# A helical minibinder against an unannotated Actinomycetes protein

The surface covered by the binder took in one face of a helix near the target's N terminus, several adjacent strands, and nearby loops bearing aromatic and charged side chains. The target was an unannotated protein from an Actinomycetes bacterium, possibly a single domain of it, and the 67-residue binder met it with two helices. Every structure and effect on binding below came from computational prediction, with nothing measured.

Target sequence: MAMSDAEKQALKETMAERAKARKKMSPEQLEQEVLDKIAAMAPADRAIGEKVHALVKKVAPNLQSKTWYGMQAYCDDSGKTVVFFQDSGKFKARYSTLGFQDTANLDEDLMWATSFAVMGWSAAVEKQITALVKRAIS

Starting binder: MKTPAQRLAEGRAAVFGPQVEVTVRQLGYSRDPELRAELAEDAANLLFLERGYNRAQSERYLERRLP

Each mutant was made from, and compared with, the parent sequence, meaning the best design up to that point. Mutations were always in the binder.

## The two helices around the target's Tyr69 and Phe91

Alanine in place of Pro18 was predicted to be harmless, though no improvement, and was not kept. In helix 1, proline had rested against the target's Glu7, whereas alanine only grazed Glu7 and Met3. That packing seemed to contribute little.

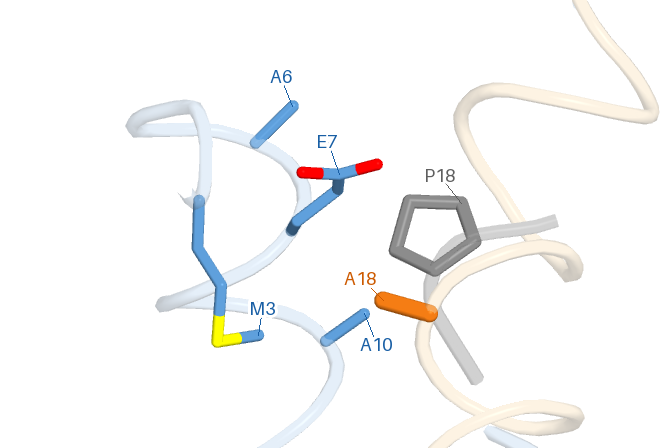
Alanine in place of Pro18 near the target's Met3, Ala6, Glu7 and Ala10, with the old side chain gray, the new one orange and target residues blue. Here and below, any dashes link polar atoms that lie close in one sampled model; the description keeps to bonds found in a majority of the models.

With alanine in place of Arg12 and histidine in place of Glu41, predicted affinity fell sharply. No reliable bound arrangement emerged. Arg12 in helix 1 had only brushed the target's Phe91, and Glu41 in helix 2 its Tyr69, so the contacts did not explain the loss.

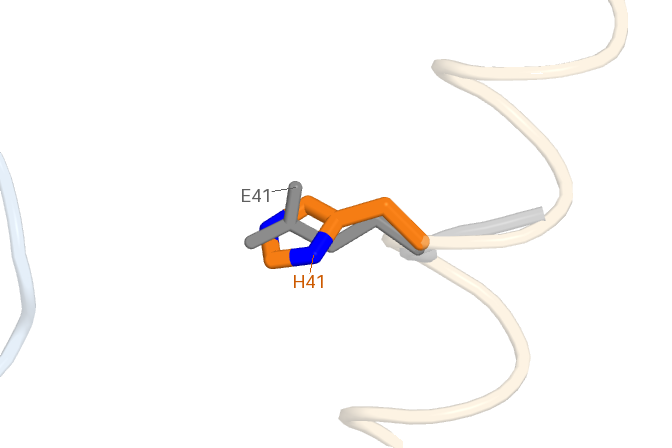
Histidine in place of Glu41, laid onto the earlier design's pose, with no target residue close enough to draw.

Leucine in place of Asn45 was predicted to be very harmful. In helix 2, asparagine had packed against the target's Trp68 and Tyr69 and hydrogen-bonded to Tyr69; the mutant could not be placed with confidence. Leucine is similar in size but has no amide, suggesting that this site needed a polar partner despite its aromatic surroundings.

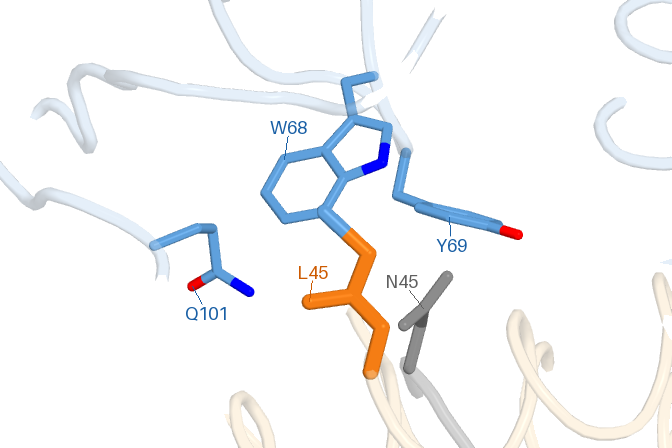
Leucine in place of Asn45, beside the target's Trp68, Tyr69 and Gln101.

A mutant with tyrosine in place of Arg7 and glutamate in place of Asp42 underperformed in silico. Tyrosine, like arginine, merely skimmed the target's Phe91 and Lys92. Glutamate kept aspartate's salt bridge to the target's Arg18 but lost its hydrogen bond and packing with Tyr69, perhaps because the longer chain misplaced the carboxylate. Contacts also shifted elsewhere, and neither mutation was tested alone.

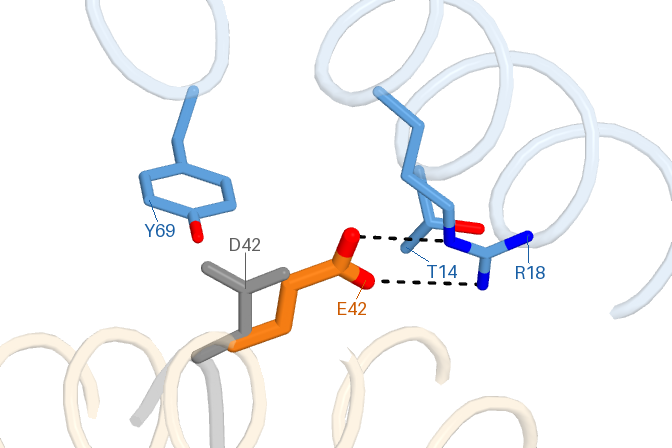
Glutamate in place of Asp42, with the target's Thr14, Arg18 and Tyr69.

## Along helix 1

Glycine in place of Pro18, together with alanine in place of Val22, left predicted affinity about level, and the parent sequence stayed. Glycine gave up the packing on the target's Glu7, while alanine retained valine's contact with Leu11 and also met Thr14. Small residues apparently sufficed against this target helix.

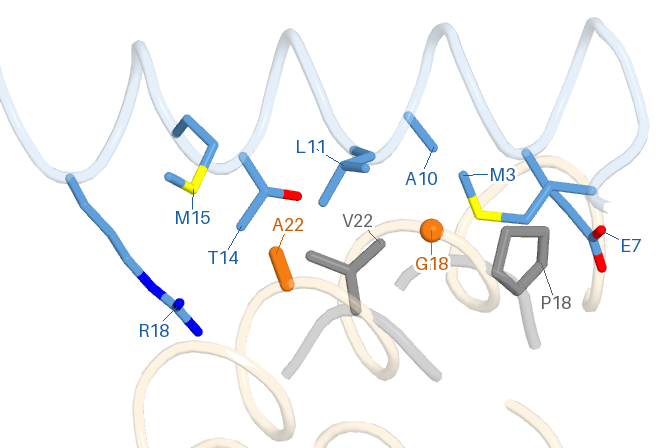
Glycine in place of Pro18 and alanine in place of Val22, facing target residues including Glu7, Ala10, Leu11 and Thr14.

Predicted affinity fell with methionine in place of Gly11 and isoleucine in place of Gln26. Methionine packed against the target's Phe91 and Lys92, where glycine had hardly reached Phe91. Isoleucine exchanged glutamine's hydrogen bond to the target's Arg18 for packing on Leu11 and Met15. The added nonpolar contact may not have repaid the lost bond, although either mutation could have been responsible.

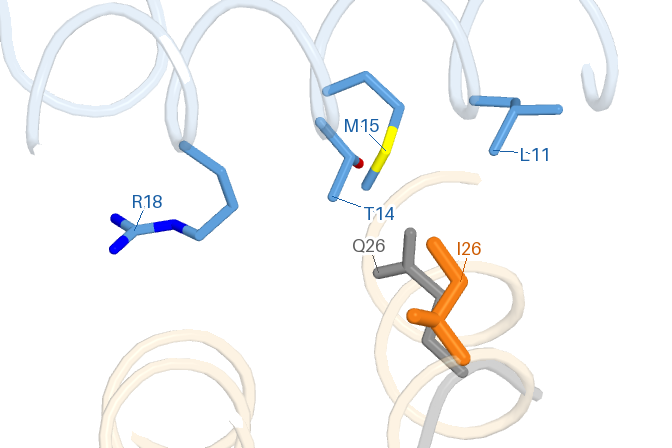
Isoleucine in place of Gln26, near the target's Leu11, Thr14, Met15 and Arg18.

Alanine in place of Pro4, combined with asparagine in place of Arg25, outperformed the parent sequence in silico. Proline had made no lasting contact, but alanine settled against the target's Arg94; position 25 had no steady partner either way. The binder's Arg12 now packed on the target's Phe91, while its Gln19 lost a hydrogen bond to the backbone of Tyr69. The start of helix 1 may have seated better, though the credit belonged to the pair. Both mutations were carried forward.

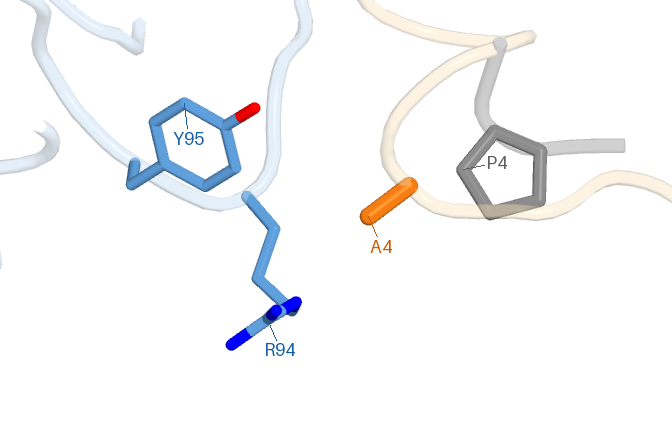
Alanine in place of Pro4, next to the target's Arg94 and Tyr95.

Predicted affinity rose with methionine in place of Gln19. By then glutamine was only just reaching the target's Tyr69, whereas methionine packed against Ala10, Glu13, Thr14 and Tyr69. Its flexible, nonpolar chain plausibly filled the space between the target's helix and that loop tyrosine. The binder's Arg7 also gained a hydrogen bond to the backbone of the target's Lys92. This mutant became the parent sequence.

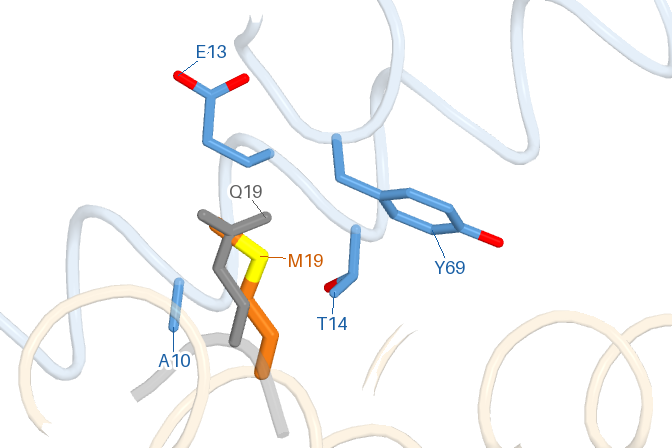
Methionine in place of Gln19, among the target's Ala10, Glu13, Thr14 and Tyr69.

Threonine in place of Met19 underperformed badly in silico. Methionine's contacts with the target's helix and Tyr69 gave way to an uncertain complex. Short and branched near the backbone, threonine probably could not span the space that methionine and, less snugly, glutamine had occupied.

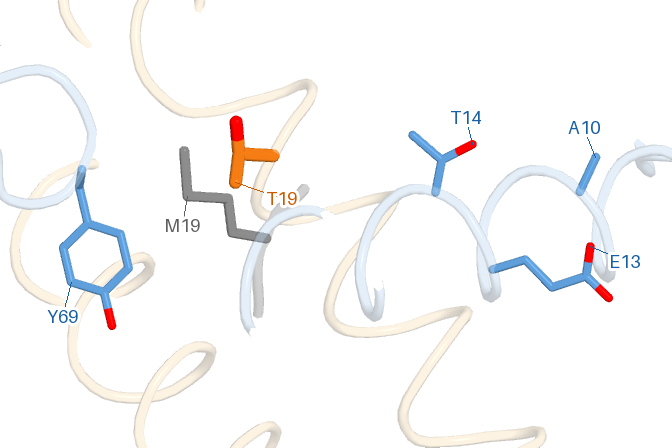
Threonine in place of Met19, with the target's Ala10, Glu13, Thr14 and Tyr69.

## The target's strands and adjoining loops

Alanine in place of Arg12 plus tyrosine in place of Phe16 was predicted to be severely harmful. In the parent sequence, Arg12 hydrogen-bonded to the target's Gln86 and lay against Phe91, while Phe16 packed on Met71 and Phe91. The mutant had no dependable binding position. Removing the arginine, adding a hydroxyl to a nonpolar patch, or both could account for this.

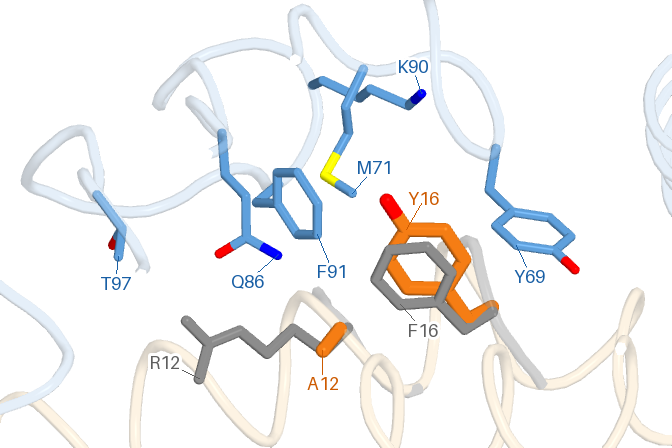
Alanine in place of Arg12 and tyrosine in place of Phe16, near target residues including Met71, Gln86 and Phe91.

Leucine in place of Asn45, now with isoleucine in place of Leu49, lowered predicted affinity steeply. Leu49 had nestled against the target's Trp68, Tyr69, Met71 and Phe84, next to Asn45, and the mutant's placement was unresolved. Since leucine at 45 had been damaging alone, little could be learned about the isoleucine.

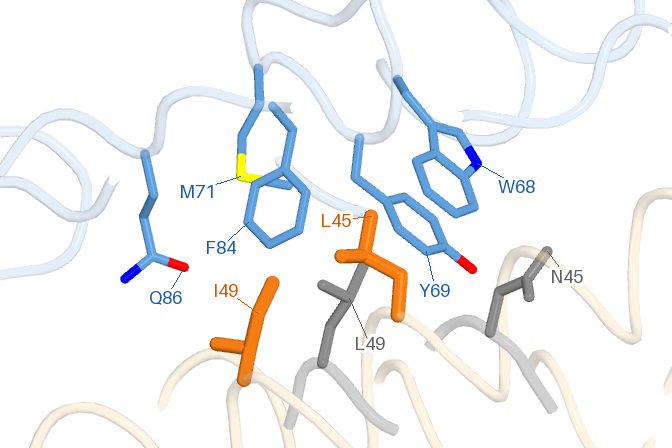
Leucine in place of Asn45 and isoleucine in place of Leu49, by the target's Trp68, Tyr69, Met71 and Phe84.

A mutant with proline in place of Ala4 and alanine in place of Gly11 underperformed by a wide margin in silico. Position 11 gained packing on the target's Phe91, but position 4 lost Arg94 and Tyr95. The binder's Arg7 and Leu8 also let go of the target's Lys92, Ala93 and Tyr95. The start of helix 1 seemed to have lifted off this loop, whether through the proline or the added bulk at 11.

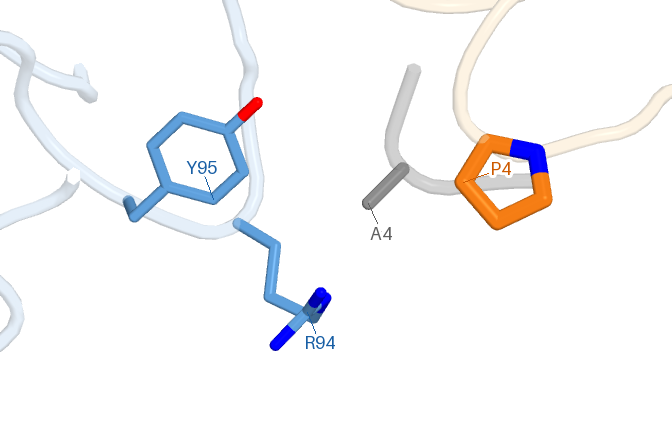
Proline in place of Ala4, beside the target's Arg94 and Tyr95.

Tryptophan in place of Arg12 with leucine in place of Met19 brought a large fall in predicted affinity. No convincing complex was found. Tryptophan may have been unable to reproduce arginine's bond to the target's Gln86, and branched leucine may have fitted poorly between Thr14 and Tyr69; their effects could not be separated.

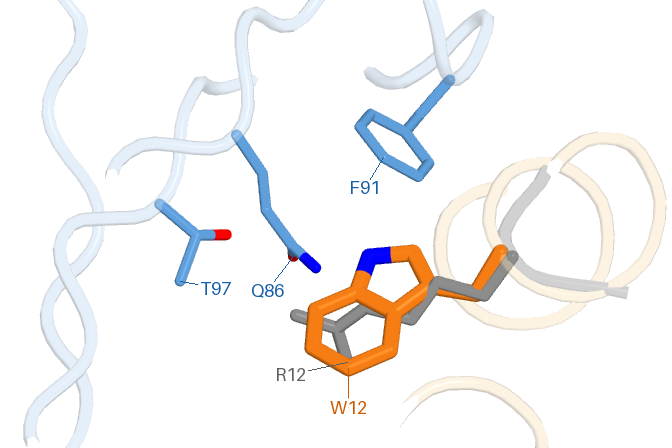
Tryptophan in place of Arg12, laid onto the earlier design's pose, with the target's Gln86, Phe91 and Thr97.

Tyrosine in place of Leu46 and serine in place of Leu49 were together predicted to be highly harmful. Both leucines had packed against the target's Tyr69, with Leu49 also covering Trp68, Met71 and Phe84, and the mutant's docking was uncertain. Serine probably left that hydrophobic patch bare, and tyrosine may have crowded it.

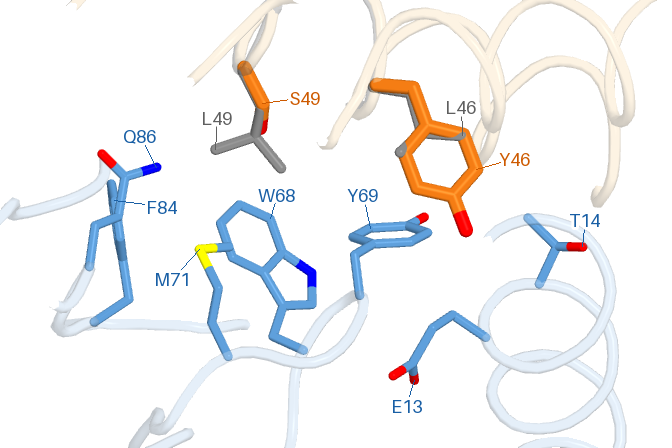
Tyrosine in place of Leu46 and serine in place of Leu49, laid onto the earlier design's pose, near the target's Trp68, Tyr69, Met71 and Phe84.

## Charged and polar contacts

With arginine in place of Met19 and tyrosine in place of Glu38, the mutant underperformed in silico. Arginine kept contact with the target's Ala10 and Tyr69, hydrogen-bonded to Thr14 and formed a salt bridge with Glu17, but no longer packed on Glu13. Tyrosine lost glutamate's salt bridge to the target's Arg22, and the binder's Leu39 slipped off the target's Arg18. The new polar contacts apparently did not offset these losses.

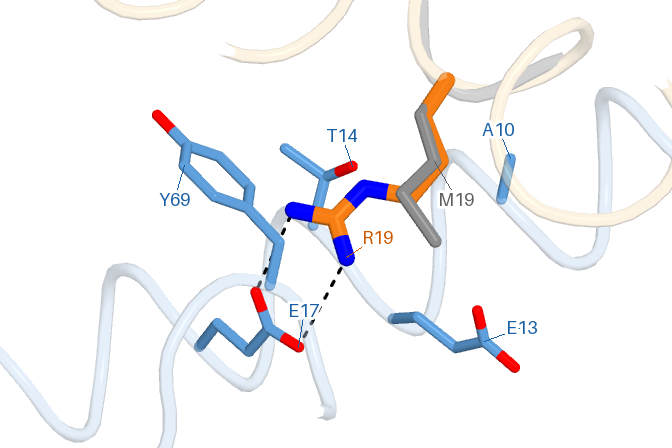
Arginine in place of Met19, with the target's Ala10, Glu13, Thr14, Glu17 and Tyr69.

Glutamine in place of Arg7 was predicted to be neutral and was not adopted. Arginine's hydrogen bond to the backbone of the target's Lys92 gave way to glancing contacts from Phe91 to Arg94, so that bond appeared dispensable.

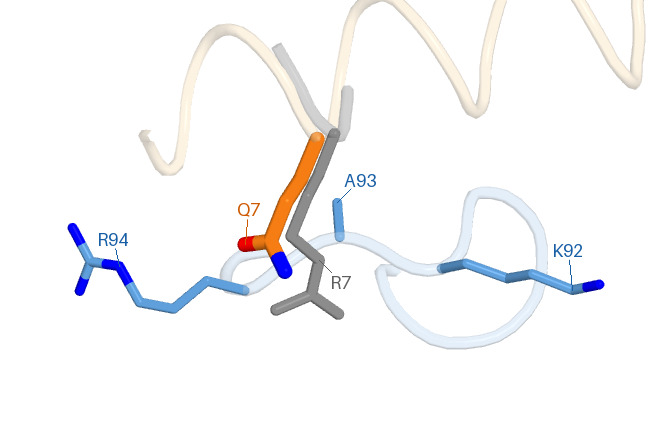
Glutamine in place of Arg7, alongside the target's Lys92, Ala93 and Arg94.

Predicted affinity dropped greatly with valine in place of Pro18 and isoleucine in place of Gln26. Proline had packed on the target's Ala6 and glutamine had hydrogen-bonded to its Arg18; the mutant yielded no trustworthy complex. Isoleucine at 26 had now appeared in two unfavorable pairs, which cast suspicion on it without clearing valine.

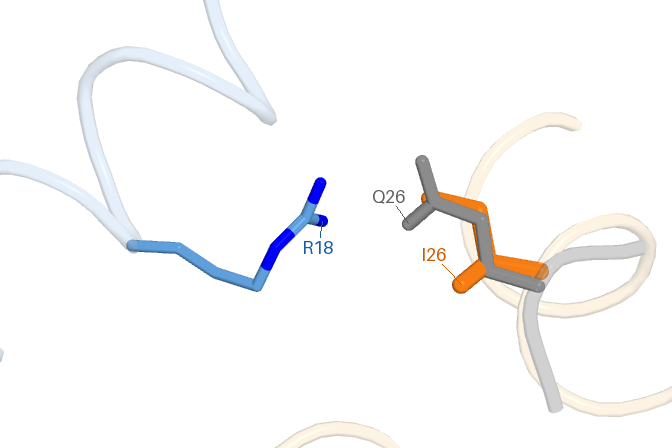
Isoleucine in place of Gln26, laid onto the earlier design's pose, near the target's Arg18.

## The whole interface

The best design carried alanine in place of Pro4, methionine in place of Gln19 and asparagine in place of Arg25. It far outperformed the starting binder in silico, with a confidently predicted interface.

Final binder: MKTAAQRLAEGRAAVFGPMVEVTVNQLGYSRDPELRAELAEDAANLLFLERGYNRAQSERYLERRLP

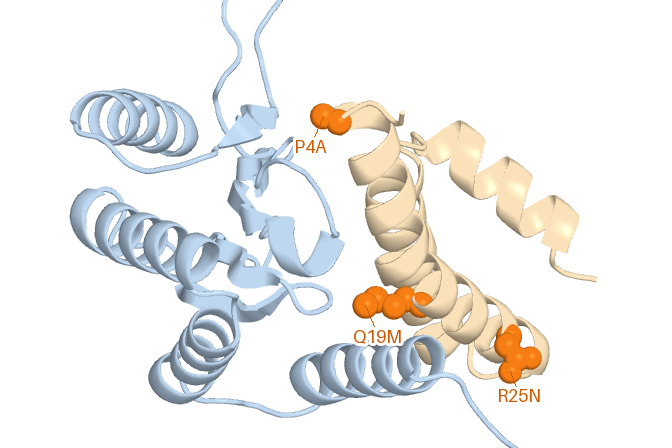
The final complex, with the target pale blue, the binder pale orange and side chains that differ from the start as orange spheres.

The predictions favored a binder that surrounded the target's Tyr69 with both nonpolar and polar partners. Single mutations gave the clearest evidence: long, flexible methionine at binder position 19, and hydrogen-bonding asparagine at 45. Paired mutations supported keeping Leu46, Leu49 and Phe16 on the hydrophobic surface, Arg12 by the target's Gln86 and Phe91, and Ala4 and Gly11 along the Phe91 to Tyr95 stretch. They also favored the short acid Asp42 by the target's Tyr69, with Gln26 and Glu38 facing its Arg18 and Arg22.

Binder positions 7, 18 and 22 tolerated some smaller residues. The predictions argued most directly against threonine at 19 and leucine at 45, and more tentatively against proline at 4, added bulk at 11, replacing Arg12, or trading Gln26's hydrogen bond for nonpolar packing.